# A nanobody interface on zebrafish thioredoxin domain-containing protein 17

The nanobody covered a mixed surface on thioredoxin domain-containing protein 17 from Danio rerio: a proline-bearing loop and its adjoining strand, two helix methionines, the acidic C-terminal tail and a lysine-rich loop. All structures and effects described here are model predictions, and none was tested in the lab.

Target sequence: MSKYEEVAVHGYEEFCKAVSDRKGKEIFAYFSGDKDEHGKSWCPDCVKAEPVVRAELPHLPEGTVFIYCQVGDRPYWKDSNNDFKKTLKLTGVPTLLRYGTPQKLVEEECFKADLVRMMFTED

Starting nanobody: QVQLQESGGGLVQAGGSLRLSCTTSGFTGRILTLSWFRQAPGEEREFVGAIWAPLGNTDYADSVEGRFTISRDNAKNTFYLQMNSLKTEDTAVYYCARRRRGATNTDDIETTYVWGQGTQVTVSS

Structure prediction before any mutation:
């Protein structure tokens, strides 16, 4: 059974702190548009992708960290100067990435279970 | 044990081009992520770029963006670094590298990667 740590964060500052607190860990991060009071993201692709990504989380290597990051509301995300676009070079939501590597799935790529599993299980 | 072997280094005039190769061996699967680093005398190893082959995603250091391109030959276990518009500042030993299985997010790149032997690139004016 894979044992991974899940961390939920809101916004860029919390994301950065979560990463810096886990030096020496392998980190996968999922970036989603913020959820409303009913738990539903403003981002339709994020709503579709989340169950696919969550179904693959058991395949994460033991000791891995999974960061679930709500990036902000839709106006914040649409600002081309937001911190995620500026510093992490994110181009869309959802994004699933292995932090510090070119391994990244964007938007509809995040609904492809085979791609998610490949990223989590690459040697 | 995964092994990495660089080739294609040499002497080239500024403004010229070279293509480096990284051949991989000693494993039962395919390497899907490959990185290039370089090291000038007296300097630490510097990230050059990386590729995740399944989708062709690449990442490059600012100093080489637009001049260098990483690619893969799907028919062989070989990755390439195409270096164009070379400058004297690009003179270094170039290494291909792969994140070691089980590596963690650390600052110590020497232990994070499995390294090739290196190939010398010398750019003269």
């Amino acid at each position: 059974m894979s044992k991974y740590e899940e961390v939920a964060v809101h916004g860029y500052e919390e994301f950065c702190k979560a990463v810096s607190d886990r030096k020496g860990k392998e980190i996968f991060a999922y970036f989603s548009g913020d959820k409303d009071e009913h738990g539903k993201s403003w981002c339709p692709d994020c709503v579709k992708a989340e169950p696919v990504v969550r179904a693959e989380l058991p395949h994460l290597p033991e000791g891995t960290v999974f960061i679930y990051c709500q990036v902000g509301d839709r106006p914040y995300w649409k600002d081309s100067n937001n911190d995620f676009k500026k510093t992490l070079k994110l181009t869309g939501v959802p994004t699933l990435l292995r932090y510090g590597t070119p391994q990244k799935l964007v938007e509809e790529e995040c609904f492809k279970a085979d791609l998610v599993r490949m990223m989590f299980t690459e040697d | 044990q995964v092994q990495l072997q660089e080739s294609g280094g040499g002497l080239v005039q500024a403004g010229g081009s070279l293509r480096l190769s990284c051949t991989t061996s000693g494993f039962t699967g395919r390497i899907l992520t490959l990185s290039w680093f370089r090291q000038a005398p007296g300097e630490e190893r510097e990230f050059v770029g990386a590729i995740w082959a399944p989708l062709g995603n690449t990442d490059y250091a600012d100093s080489v963006e637009g001049r260098f391109t990483i690619s893969r030959d799907n028919a062989k276990n070989t990755f390439y670094l195409q270096m164009n518009s070379l400058k004297t500042e690009d003179t270094a030993v170039y290494y291909c590298a792969r994140r070691r299985r089980g590596a963690t997010n650390t600052d110590d790149i020497e232990t994070t990667y499995v390294w090739g032997q290196g190939t010398q690139v010398t750019v003269s004016s």

Numbering is sequential along each chain and follows no antibody scheme. Each mutant was made from the template, meaning the best design up to that point, and every change was in the binder.

## CDR2 and its neighbours around the proline loop

W52T was predicted to be deleterious. In CDR2, binder W52 had rested against target P102, Q103, L105 and M119 and hydrogen-bonded to target E122. The mutant could not be placed reliably, but threonine was probably too small to cover this largely nonpolar patch.

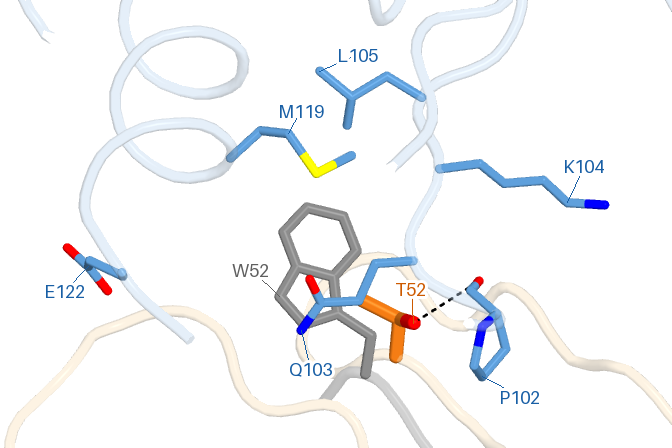
W52T near target P102, L105, M119 and E122, with the old side chain in gray, the new one in orange and target residues in blue. Only one of the repeated predictions is pictured each time, with dashes for its possible hydrogen bonds; some don't hold up in repeat predictions, and the text doesn't count them.

With T33H/W52M/L55W/D107Q, the modelled interaction got much weaker, and no dependable binding geometry emerged. Besides the W52 ring, the binder gave up CDR1 residue T33, which had hydrogen-bonded to target Q103 and E122. Binder L55 and D107 had only grazed the surface, so the first two changes were likelier causes, though neither was isolated.

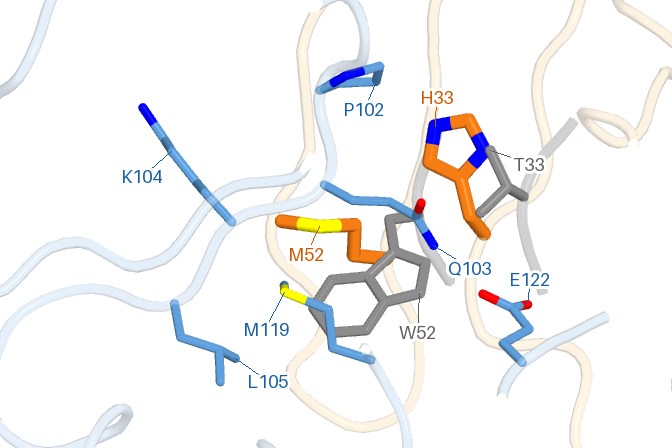
W52M and T33H beside target P102, Q103, M119 and E122.

W52F was predicted to be neutral and was not kept. Phenylalanine lay against target P102, Q103, M118 and M119 but lacked the indole hydrogen bond to target E122. Binder T33 also lost its bonds to that glutamate, while binder R30 gained a salt bridge to it. Set beside threonine, this suggested that a broad ring mattered more than the hydrogen bond.

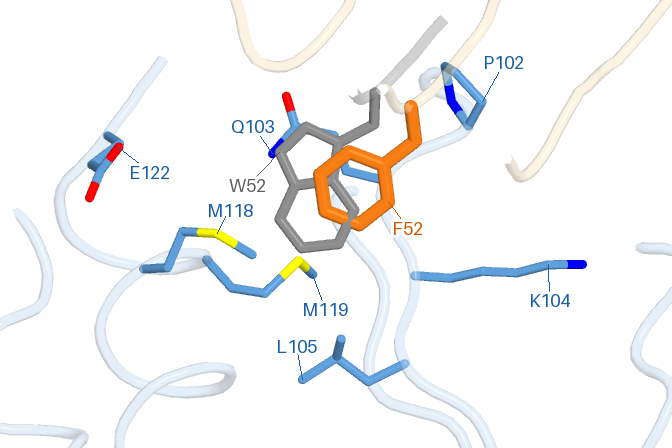
W52F with target P102, Q103, M118, M119 and E122.

L32A/W52F/A103S/N105D gave a large predicted loss and an uncertain placement. Binder L32 had covered target M118 and E122, binder N105 had made backbone hydrogen bonds with target G24 and K25, and binder A103 had brushed target E26. Since W52F alone was tolerated, the shortened leucine, the added negative charge or the combination may have been responsible.

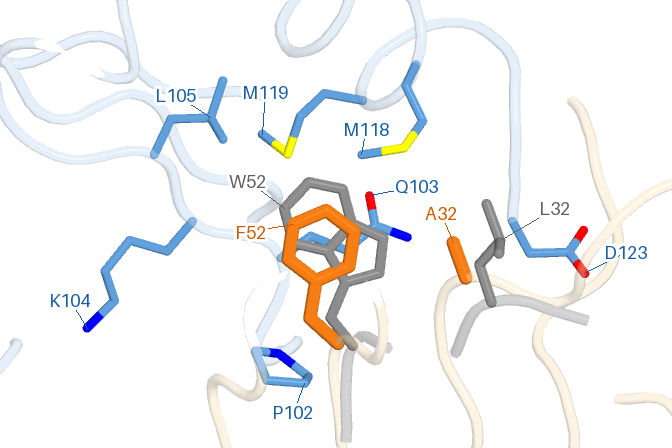
W52F and L32A near target P102, M118, M119 and D123.

## CDR3 at the lysine-rich loop, CDR1 at the tail

A53V/T104L/N105S/T111I left the modelled interaction essentially unchanged and was set aside. In CDR3, binder T104 and N105 had both engaged target G24 and K25, whereas the new leucine met target G63 and the serine met target E26. Binder positions 53 and 111 made no lasting contact. These new contacts, with a salt bridge from binder E65 to target K89, perhaps offset the lost hydrogen bonds.

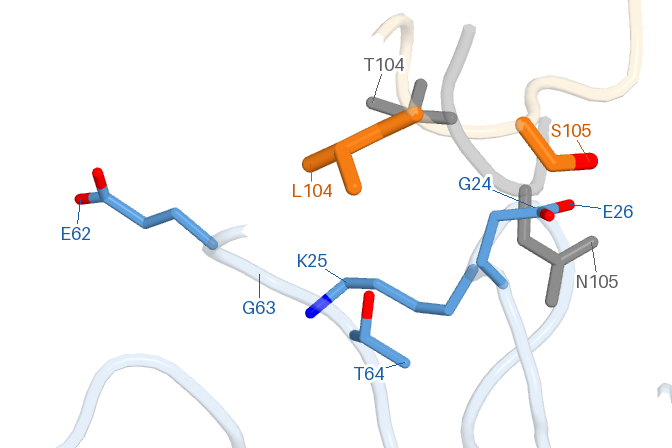
N105S and T104L near target G24, K25, E26 and G63, with the old binder overlaid on the new pose.

The L32R/T33R/N105H/T106H mutant was expected to be a much weaker binder. Arginines replaced the CDR1 residues that had fitted against target E122, and histidines replaced two CDR3 residues beside target G24. Positive charge might seem suited to an acidic tail, but the added bulk may have prevented a close fit. Without a trustworthy structure, the cause stayed open.

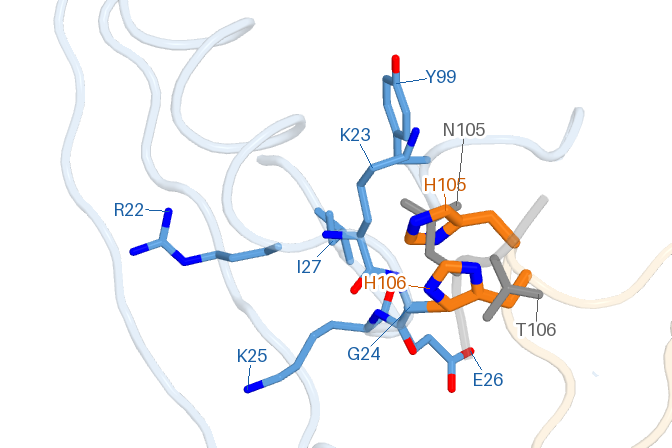
N105H and T106H beside target K23, G24, K25 and E26.

For T33K alone, the predicted effect was strongly negative, again with no settled pose. The threonine had sat against target P102 while bonding to target Q103 and E122. A long, charged lysine probably could not reproduce that compact arrangement, even with a glutamate nearby. The starting design remained the template.

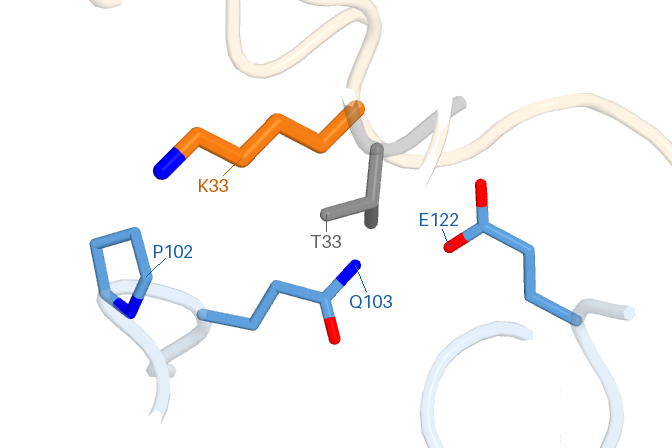
T33K with target P102, Q103 and E122.

## CDR2 along the target strand

N57Y produced a large predicted gain and became the template. The asparagine had hydrogen-bonded to the backbone of target P102 and K104. Tyrosine instead lay along target K104 and E109 and hydrogen-bonded to the latter, while binder W52 added contact with target M118. The ring plausibly suited the aliphatic stems of the two charged residues while carrying its hydroxyl out to the carboxylate.

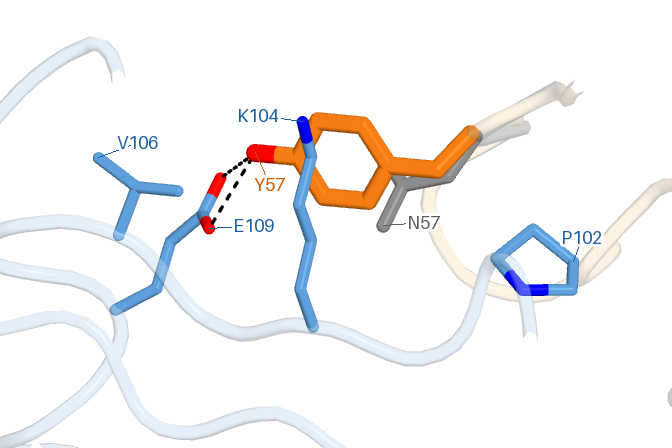
N57Y among target P102, K104, V106 and E109.

T33H/I51Y/T58G/N105G was predicted to be strongly deleterious. Binder H33 bonded to the backbone of target D123 in place of the threonine's bonds to target Q103 and E122, and binder Y57 lost its packing against target E109. The other changed positions only skimmed the target before and after, although the glycines may have loosened the binder. Every mutant replacing binder T33 had fared badly, but only lysine was tried alone.

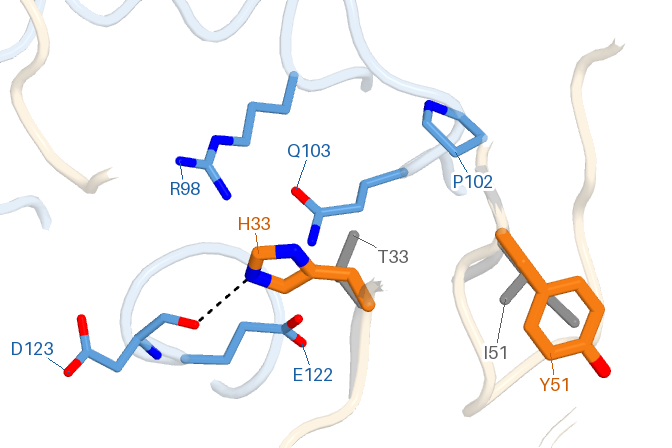
T33H and I51Y near target P102, Q103, E122 and D123.

## The CDR3 edge and the surroundings of the central patch

T106V made the modelled interaction stronger and was carried forward. Threonine had only brushed target G24, whereas valine nestled against target G24, K25 and E26 and made a main-chain hydrogen bond with the glycine. Binder D107 also bonded to that glycine's backbone. Swapping a hydroxyl for a methyl apparently let CDR3 settle closer, outweighing the loss of hydrogen bonds from binder T33 and W52 to target E122.

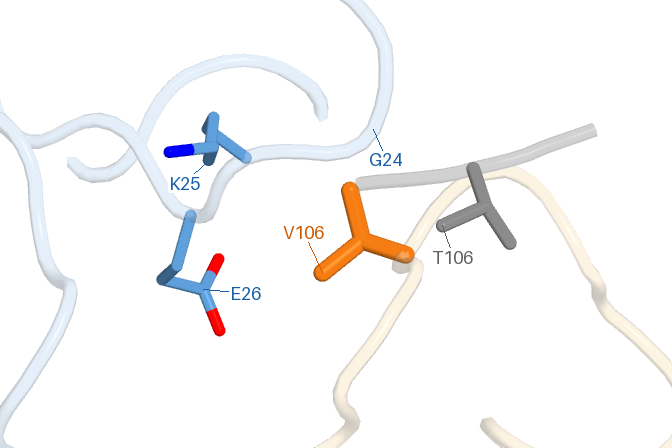
T106V beside target G24, K25 and E26, with the old binder overlaid on the new pose.

The predicted effect of L34I was negligible, so the template stayed. Neither side chain at this CDR1 position touched the target consistently. Elsewhere, binder R101 gained bonds to the backbone of target M119 and E122 but approached the like-charged target R98, and binder Y57 lost packing against target E109. These shifts may have cancelled out.

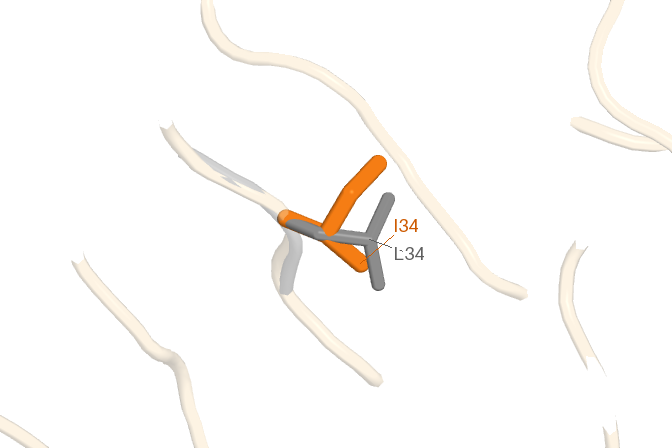
L34I, with no target residue near enough to be drawn.

L34I/A53V/D59M/E110G brought a slight predicted gain, and all four changes entered the template. In CDR2, binder D59 had hardly reached target P102, but methionine stretched across target G100, T101 and P102. Binder framework residue E65 also formed a salt bridge with target K89. The other three positions had no steady contact, so a flexible nonpolar chain covering the loop was the simplest explanation, although D59M was never tried alone.

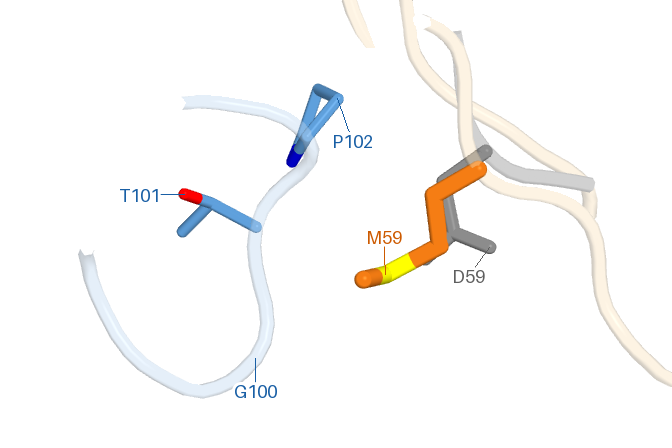
D59M against target G100, T101 and P102.

R30I was expected to bind about as well as the template and was not retained. The CDR1 arginine had made only glancing contact with target E122, and isoleucine made no stable contact, so little seemed to depend on this position. Binder T33 regained its bonds to target E122, while the salt bridge to target K89 disappeared.

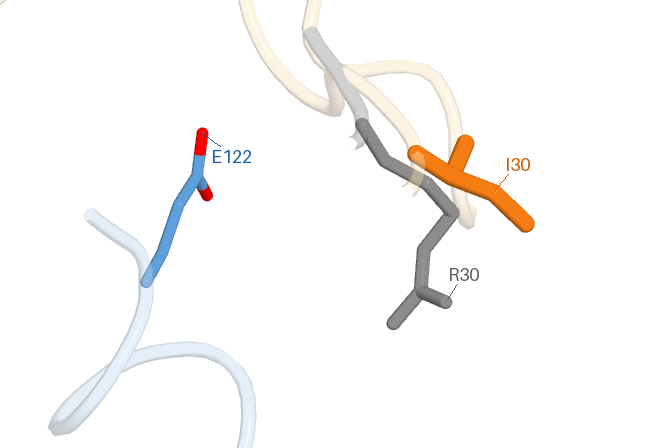
R30I near target E122.

With the reversion V106T, the modelled interaction got slightly weaker, and valine stayed. Threonine again merely grazed target G24, giving up the main-chain bond and the packing along the loop. Binder R101 gained a salt bridge to target D123, which may have softened the loss. Both directions of this swap therefore favored valine.

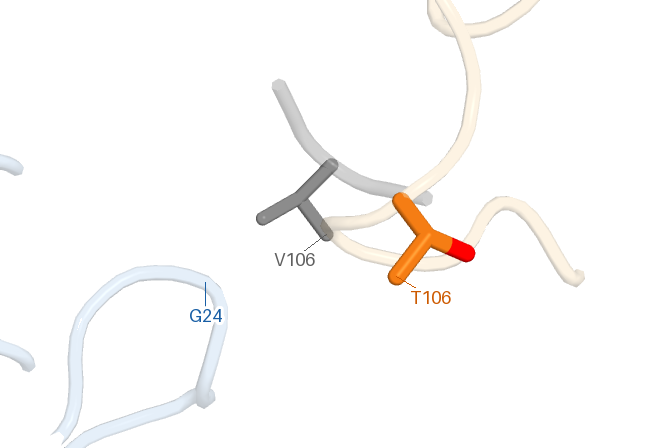
V106T beside target G24, with the old binder overlaid on the new pose.

## The whole interface

The best design carried L34I/A53V/N57Y/D59M/T106V/E110G. It was expected to be a much stronger binder than the starting nanobody, and its interface was modelled with confidence.

Final sequence: QVQLQESGGGLVQAGGSLRLSCTTSGFTGRILTISWFRQAPGEEREFVGAIWVPLGYTMYADSVEGRFTISRDNAKNTFYLQMNSLKTEDTAVYYCARRRRGATNVDDIGTTYVWGQGTQVTVSS

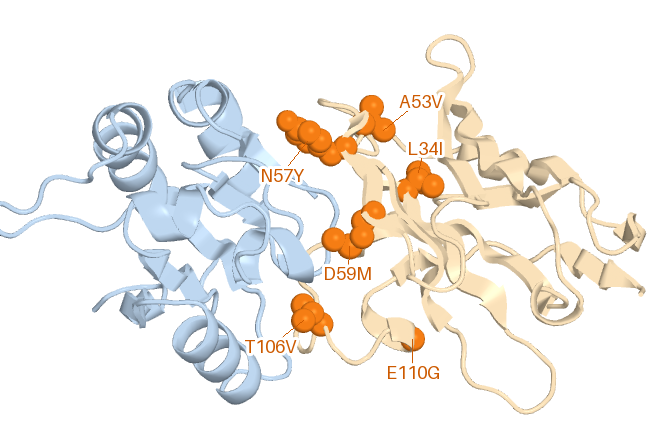
The final complex, with the target in pale blue, the binder in pale orange and side chains that differ from the start as orange spheres.

The predictions favored an interface built around CDR2. Binder position 52 suited an aromatic ring, tryptophan or phenylalanine, over target P102, M118 and M119. Tyrosine at binder 57, reaching target K104 and E109, gave the largest predicted gain, and methionine at binder 59 may have added useful cover over the proline loop.

On the flanks, the models preferred a small, polar threonine at binder 33, beside target Q103, and a compact, nonpolar valine at binder 106, against target G24 to E26. Binder L32 against target E122 and the salt bridge from binder R99 to target E26 were present at both start and finish, but neither was probed alone.

The predictions argued against shrinking binder 52 to threonine, returning a hydroxyl to binder 106, or placing lysine, and probably other bulky residues, at binder 33. Near the acidic tail, a close fit appeared to count for more than an opposite charge.